# Side-chain swaps in a nanobody against a cyclophilin-like protein

The target was a cyclophilin-like domain-containing protein from Coriobacteriia.

Target sequence: MASQVVLTVGGRAFSATLEDNAATRALTAMLPMTVTMSELNGNEKYCYLESSLPARAERVGSIQAGDIMLFGSDCLVVFYQSFSTGYSYTRLGHIDDAAGLADAVGSGDVEASWQLA

Starting nanobody, numbered sequentially along the chain: QLQLQESGPGLVKPSETLSLTCTVSGGSVSNRNYLWSWIRQPPGKGLEWIGHITGSRSTDYNPSLENRVTISVDTSKNQFSLKLSSVTAADTAVYYCARGQHGGAYTLDFDYRGQGTLVTVSS

This is the structural model for those sequences.
């Protein structure tokens, strides 16, 4: 069953819809969590989880702002820009309305609170 | 201060396996913030991403090569390696090992790269 989560960054709350897969079930078992998410490439924030998730990576082709992905087996990624990519990811979910996400996460590292809705 | 050095045979016969090793100095192949990548440049052509392995041992390969490529890590020697099987003349190229970070738009976005080693596939 797909889950709803709330990501809070920069004092703003973003509702996200998760896929229903083995990785998202393992991720939701870790919530709530507050983590520092690091900046990469001006298009994403990431953090390494304390344990690996069951990954099923695929070529996604393109990224949309608001996409939530797993890179490798232990890197949680939130994208705040849209672009094409050659990398494989496990799809985890998507922020329902990504308007304002880029401003909320800012240009540097950001503290992010993840909780079930 | 990070240095990457490719090593391996410069001549490989058709149908055999190309095998290269990258020795990493001034950093650790186990650092999971990084991708340990192989790329190549055939004569007169642009760079082609072959694949990578992460510090946590996850691999991803160029779909055009994935049936023939294995990338692995030897943490005891601080090295990562490329094996490309069933080579043909089309695999003649300068091969580079490189360090990148995950994500982003480009699989060729690296902050450090070795000097490269020419591998010729010839009878």
């Amino acid at each position: 069953m797909a889950s709803q989560v709330v990501l809070t960054v920069g004092g703003r709350a973003f509702s996200a819809t998760l896929e229903d897969n083995a990785a998202t079930r393992a991720l939701t078992a870790m919530l709530p969590m507050t983590v520092t998410m690091s900046e990469l490439n001006g298009n994403e924030k990431y953090c390494y989880l304390e344990s690996s998730l069951p990954a099923r990576a695929e070529r996604v082709g393109s990224i949309q702002a608001g996409d939530i992905m797993l890179f490798g087996s232990d890197c949680l990624v939130v994208f705040y820009q849209s672009f094409s990519t050659g990398y494989s990811y496990t799809r985890l979910g998507h922020i329902d309305d990504a308007a304002g996400l880029a401003d909320a996460v800012g240009s540097g590292d950001v503290e992010a609170s993840w909780q079930l809705a | 201060q990070l240095q990457l050095q490719e090593s391996g045979p410069g001549l490989v016969k058709p149908s055999e396996t190309l095998s290269l090793t990258c020795t990493v100095s001034g950093g650790s192949v186990s650092n999971r913030n990084y991708l340990w990548s192989w790329i190549r440049q055939p004569p007169g052509k642009g760079l082609e991403w072959i694949g990578h392995i992460t510090g946590s041992r996850s691999t991803d390969y160029n779909p055009s090569l994935e049936n023939r490529v294995t990338i692995s890590v030897d943490t005891s020697k601080n090295q990562f390696s490329l094996k490309l099987s069933s080579v043909t003349a089309a695999d003649t190229a300068v091969y580079y090992c490189a360090r990148g970070q995950h994500g982003g738009a480009y699989t060729l976005d690296f902050d450090y790269r070795g000097q490269g080693t020419l591998v010729t596939v010839s009878s």

All structures and binding outcomes here were computed predictions, not measurements.

## Candidate 1: p.Tyr106Thr

With p.Tyr106Thr in CDR3, the nanobody was predicted to bind far more tightly than the starting design, and it became the reference. The start could not be placed reliably on the target, whereas Thr106 made a backbone hydrogen bond to target Tyr87. Since that bond used the main chain, the smaller side chain probably helped by letting the loop settle.

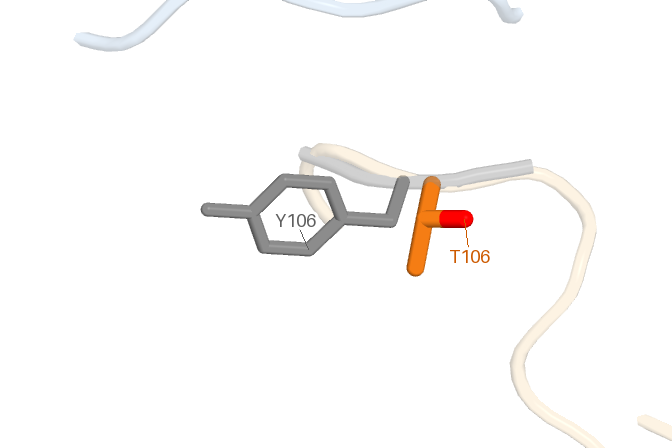
The p.Tyr106Thr swap, with the old side chain in gray and the new in orange; target residues, blue in close-ups, were too distant to draw. Throughout, dashed lines are the polar contacts of just the one model drawn; a bond that most other predictions lack is treated as absent in the text.

## Candidate 2: p.Leu35Arg

The binder carrying p.Leu35Arg in CDR1 fell far short of the reference in predicted binding. Leu35 had rested against target Phe71 and Tyr87, and with arginine no dependable pose emerged. Burying a long, charged side chain against those rings was probably too costly, and leucine stayed.

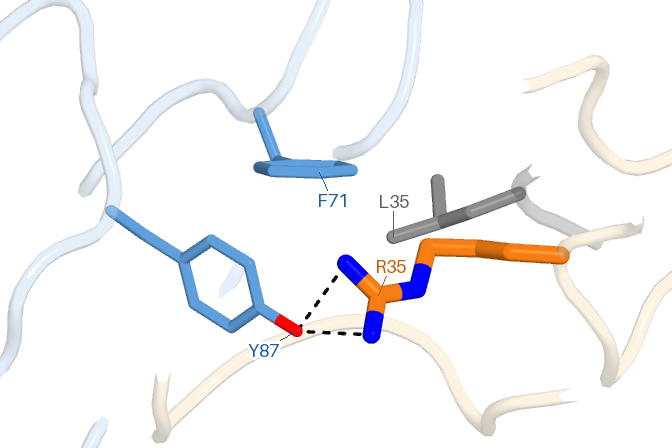
The p.Leu35Arg swap beside target Phe71 and Tyr87.

## Candidate 3: p.Gly104Tyr

The CDR3 swap p.Gly104Tyr destabilized the modelled complex and was dropped. The backbone of Gly104 had hydrogen-bonded to target Thr85. Tyrosine lost that bond and only grazed target Asn41 and Tyr87, suggesting that the loop needed glycine's small size or flexibility.

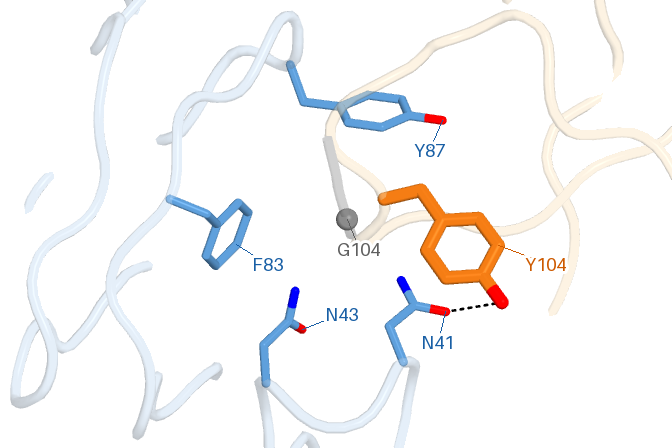
The p.Gly104Tyr swap with target Asn41, Asn43, Phe83 and Tyr87.

## Candidate 4: p.Ser58Asp

The model estimated that p.Ser58Asp in CDR2 boosted binding, and the swap joined the reference. Ser58 had lain against target Gly72 and hydrogen-bonded to the backbone of target Ser73. Aspartate kept both contacts, adding packing and a second hydrogen bond with Ser73. These gains apparently outweighed the nearby negative charge of target Asp74.

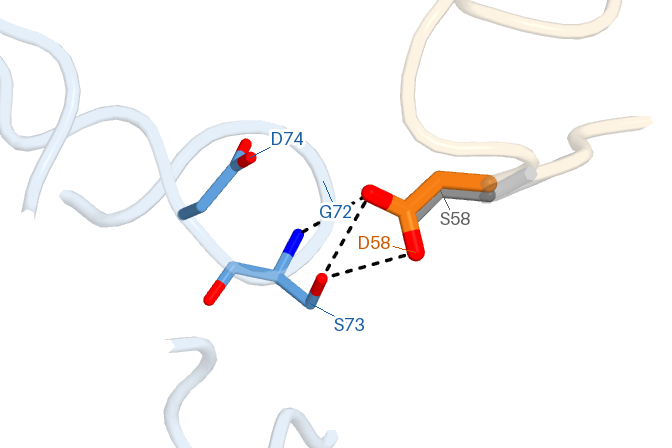
The p.Ser58Asp swap with target Gly72, Ser73 and Asp74.

## Candidate 5: p.Ser56Tyr

In CDR2, p.Ser56Tyr sharply reduced predicted binding and was not kept. Ser56 had hydrogen-bonded to target Asp74; tyrosine instead leaned on target Ser52 and Asp74. Binder Asn33 also lost its hydrogen bond to target Tyr46. A bulky ring seemed a poor substitute for a small hydroxyl placed beside a carboxylate.

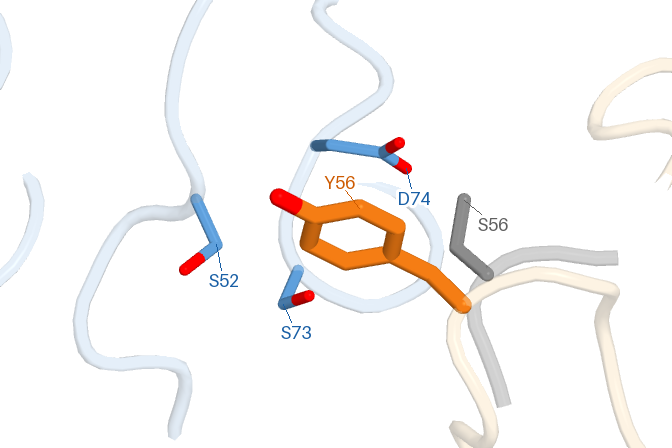
The p.Ser56Tyr swap with target Ser52, Ser73 and Asp74.

## Candidate 6: p.Thr106Asn

With p.Thr106Asn in CDR3, the nanobody was expected to bind much like the reference, which kept threonine. The backbone hydrogen bond to target Tyr87 gave way to a glancing contact. The contacts did not explain why that loss was tolerated.

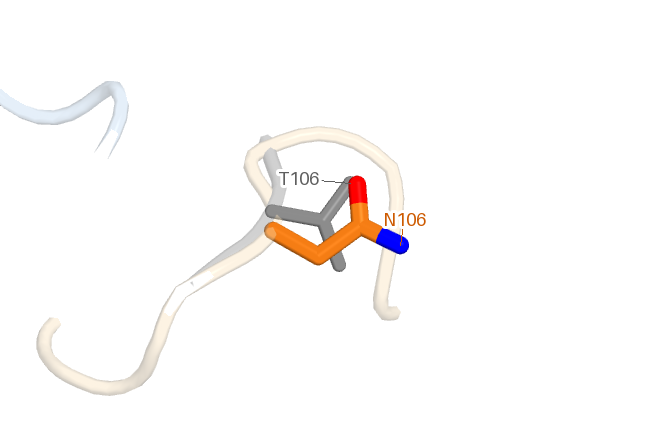
The p.Thr106Asn swap, with no target residue near enough to draw.

## Candidate 7: p.Ser56Pro

The candidate with p.Ser56Pro in CDR2 greatly underperformed the reference in computed binding and was discarded. The model found no convincing placement for it. Proline lacks the hydroxyl that had bonded to target Asp74 and also constrains the backbone, so either change could have mattered.

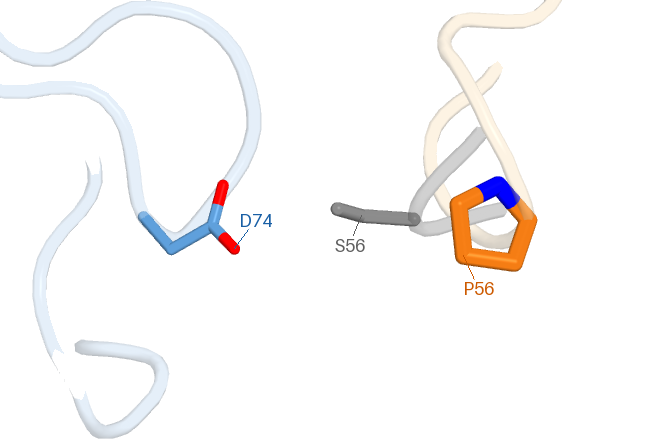
The p.Ser56Pro swap beside target Asp74.

## Candidate 8: p.Ser56Thr

At the same position, p.Ser56Thr strongly destabilized the predicted complex, so serine remained. Threonine retained a hydroxyl yet only brushed target Asp74, perhaps because its extra methyl group spoiled the bonding geometry. A new hydrogen bond from binder Asp60 to the backbone of target Ser88 did not compensate.

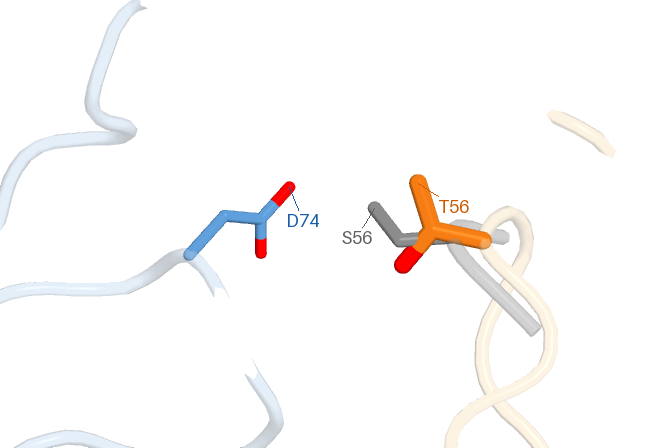
The p.Ser56Thr swap beside target Asp74.

## Candidate 9: p.Arg32Asp

By the model's estimate, p.Arg32Asp in CDR1 greatly diminished binding, and it was rejected. Arg32 had formed a salt bridge with target Asp74 and engaged target Tyr48 through packing and a backbone hydrogen bond. With aspartate the pose became uncertain, plausibly because attraction to Asp74 had turned into repulsion.

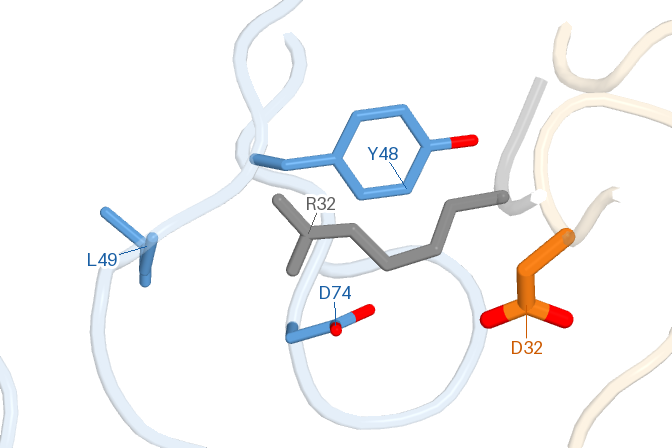
The p.Arg32Asp swap with target Tyr48, Leu49 and Asp74.

## Candidate 10: p.His102Met

In CDR3, p.His102Met cut predicted binding severely, and histidine stayed. Both side chains nestled against target Leu40, Tyr46, Phe71 and Cys75, but only histidine hydrogen-bonded to target Glu44.

The neighbours suffered too. Binder Gln101 lost its packing with target Leu40 and its backbone bond to target Tyr87, while binder Gly104 lost its bond to target Thr85. Histidine's polar ring therefore seemed to position the loop as well as fill space.

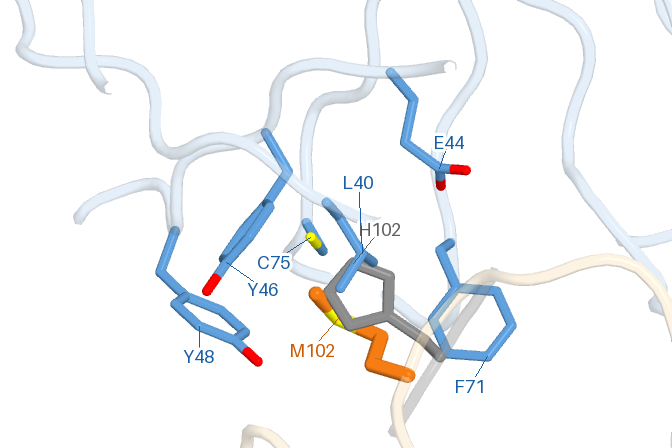
The p.His102Met swap among target Leu40, Glu44, Tyr46, Tyr48, Phe71 and Cys75.

## Candidate 11: p.Gly103Ser

With p.Gly103Ser in CDR3, the nanobody was predicted to bind more loosely, and the reference stood. Gly103 had lightly touched target Asn41, Glu44, Tyr87 and Tyr89. Serine gained a hydrogen bond to Asn41, and binder Asp60 gained one to the backbone of target Ser88. However, binder Gln101 lost its backbone bond to target Tyr87, hinting at a loop shift that cost more than the new bonds repaid.

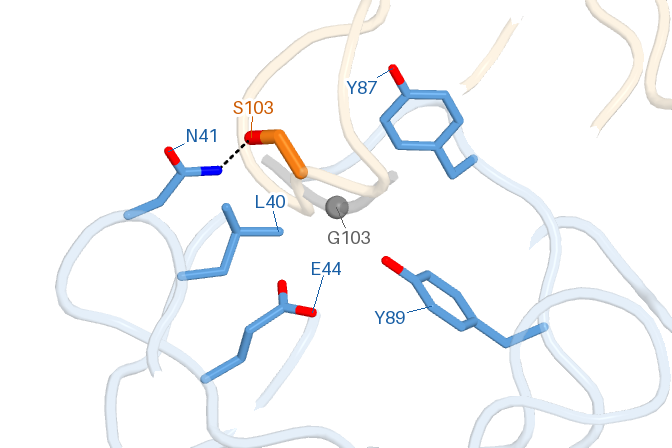
The p.Gly103Ser swap with target Leu40, Asn41, Glu44, Tyr87 and Tyr89.

## Candidate 12: p.Ser56Asp

The binder carrying p.Ser56Asp in CDR2 trailed far behind the reference in modelled binding and was set aside. It gave no reliable pose. Replacing the hydrogen-bond donor for target Asp74 with another carboxylate probably introduced repulsion, although the neutral replacements had shown that charge was not the only concern here.

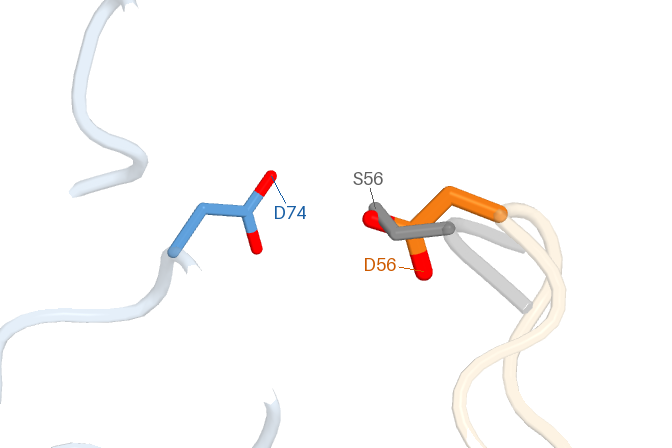
The p.Ser56Asp swap beside target Asp74.

## Candidate 13: p.Leu35Ile

The CDR1 swap p.Leu35Ile stabilized the computed complex and was carried into the reference. Isoleucine sat against target Phe71 and Tyr87 as leucine had, and binder His52 now also met Phe71. Moving the branch point, while keeping the side chain hydrophobic, may have allowed a closer fit around that ring.

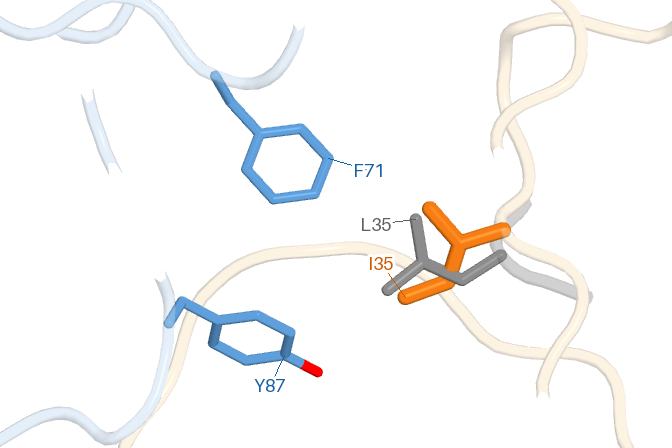
The p.Leu35Ile swap beside target Phe71 and Tyr87.

## Candidate 14: p.Thr106Val

The model estimated that p.Thr106Val in CDR3 diminished binding, so threonine was retained. Valine preserved the backbone bond to target Tyr87, but binder Gln101 lost its own, and binder Ala105 lost its main-chain bond with target Gly86. Valine resembles threonine in shape but lacks its hydroxyl. Together with the asparagine and tyrosine results, this suggested that a compact polar residue best supported the loop.

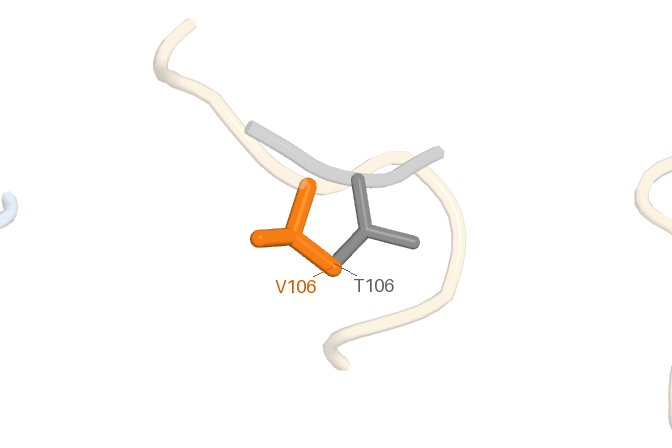
The p.Thr106Val swap, with no target residue near enough to draw.

## Candidate 15: p.Arg32Ile

In CDR1, p.Arg32Ile greatly reduced expected binding and was dropped. Isoleucine maintained the packing and backbone bond with target Tyr48, but lost the salt bridge to target Asp74 and a hydrogen bond to the backbone of target Leu49. As with aspartate, the likely problem was the absence of arginine's long, positively charged side chain.

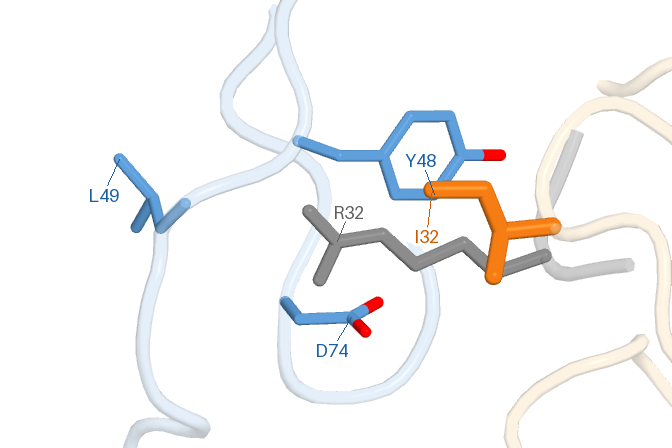
The p.Arg32Ile swap with target Tyr48, Leu49 and Asp74.

## Candidate 16: p.Asp60Glu

With p.Asp60Glu in CDR2, predicted binding was looser than in the reference, and aspartate stayed. Asp60 had made a salt bridge with target Arg59 and a hydrogen bond to target Ser88. Glutamate engaged Ser88 more extensively but gave up the salt bridge. Hydrogen bonds from binder Tyr61 to target Arg59 and from binder Arg32 to target Leu49 also disappeared. One extra methylene apparently put the same charge in a less useful place.

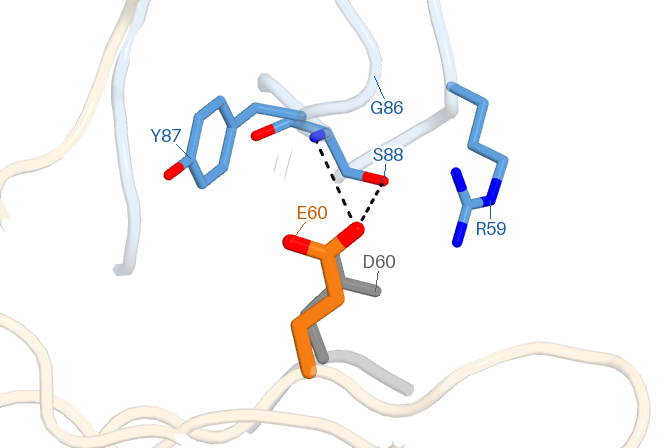
The p.Asp60Glu swap with target Arg59, Gly86, Tyr87 and Ser88.

## Candidate 17: p.Asn33Ala

The candidate carrying p.Asn33Ala in CDR1 roughly matched the reference in predicted binding and was not adopted. In this reference, Asn33 only skimmed target Tyr46 and Tyr48, and alanine still skimmed Tyr48, so there was probably little to lose.

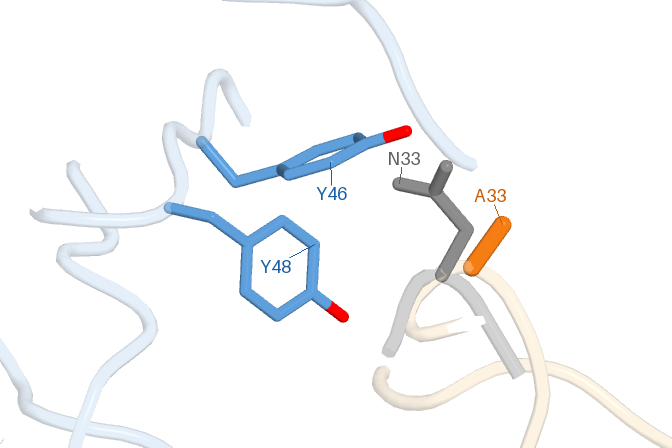
The p.Asn33Ala swap beside target Tyr46 and Tyr48.

## The final design: p.Leu35Ile, p.Ser58Asp and p.Tyr106Thr

The best design combined these three swaps. It had a confidently modelled interface and was predicted to bind far better than the start.

Final sequence: QLQLQESGPGLVKPSETLSLTCTVSGGSVSNRNYIWSWIRQPPGKGLEWIGHITGSRDTDYNPSLENRVTISVDTSKNQFSLKLSSVTAADTAVYYCARGQHGGATTLDFDYRGQGTLVTVSS

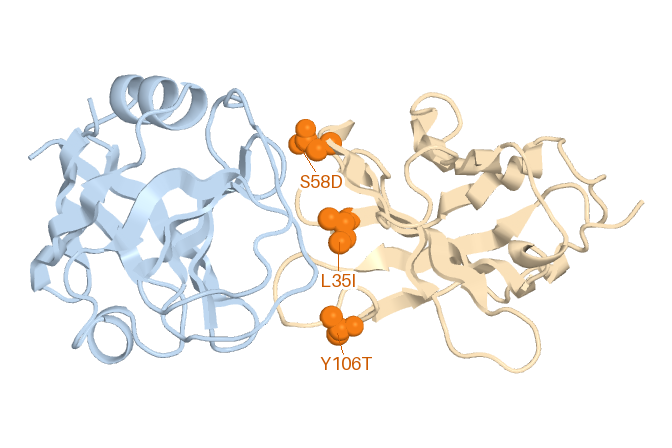
The final complex, with the target in pale blue, the binder in pale orange and the side chains that differ from the start as orange spheres.

## What this target wanted from a binder

Around target Asp74, the predictions favored binder Arg32 for a salt bridge and Ser56 for a small hydrogen-bond donor. They preferred short acidic side chains at binder positions 58 and 60, facing target Ser73 and Arg59 respectively. The rings of target Phe71 and Tyr87 were best served by hydrophobic Ile35, with binder His52 alongside.

In CDR3, the predictions favored His102, which combined packing with a hydrogen bond to target Glu44. They also favored glycines at 103 and 104 and a compact polar residue at 106, probably to keep the loop's backbone bonded to target Thr85, Gly86 and Tyr87.

The changes to avoid, by these predictions, were removing arginine at binder position 32, adding it at 35, replacing His102 with methionine, enlarging either glycine, and placing tyrosine or valine at 106. Even conservative swaps, threonine at 56 and glutamate at 60, weakened the modelled binding.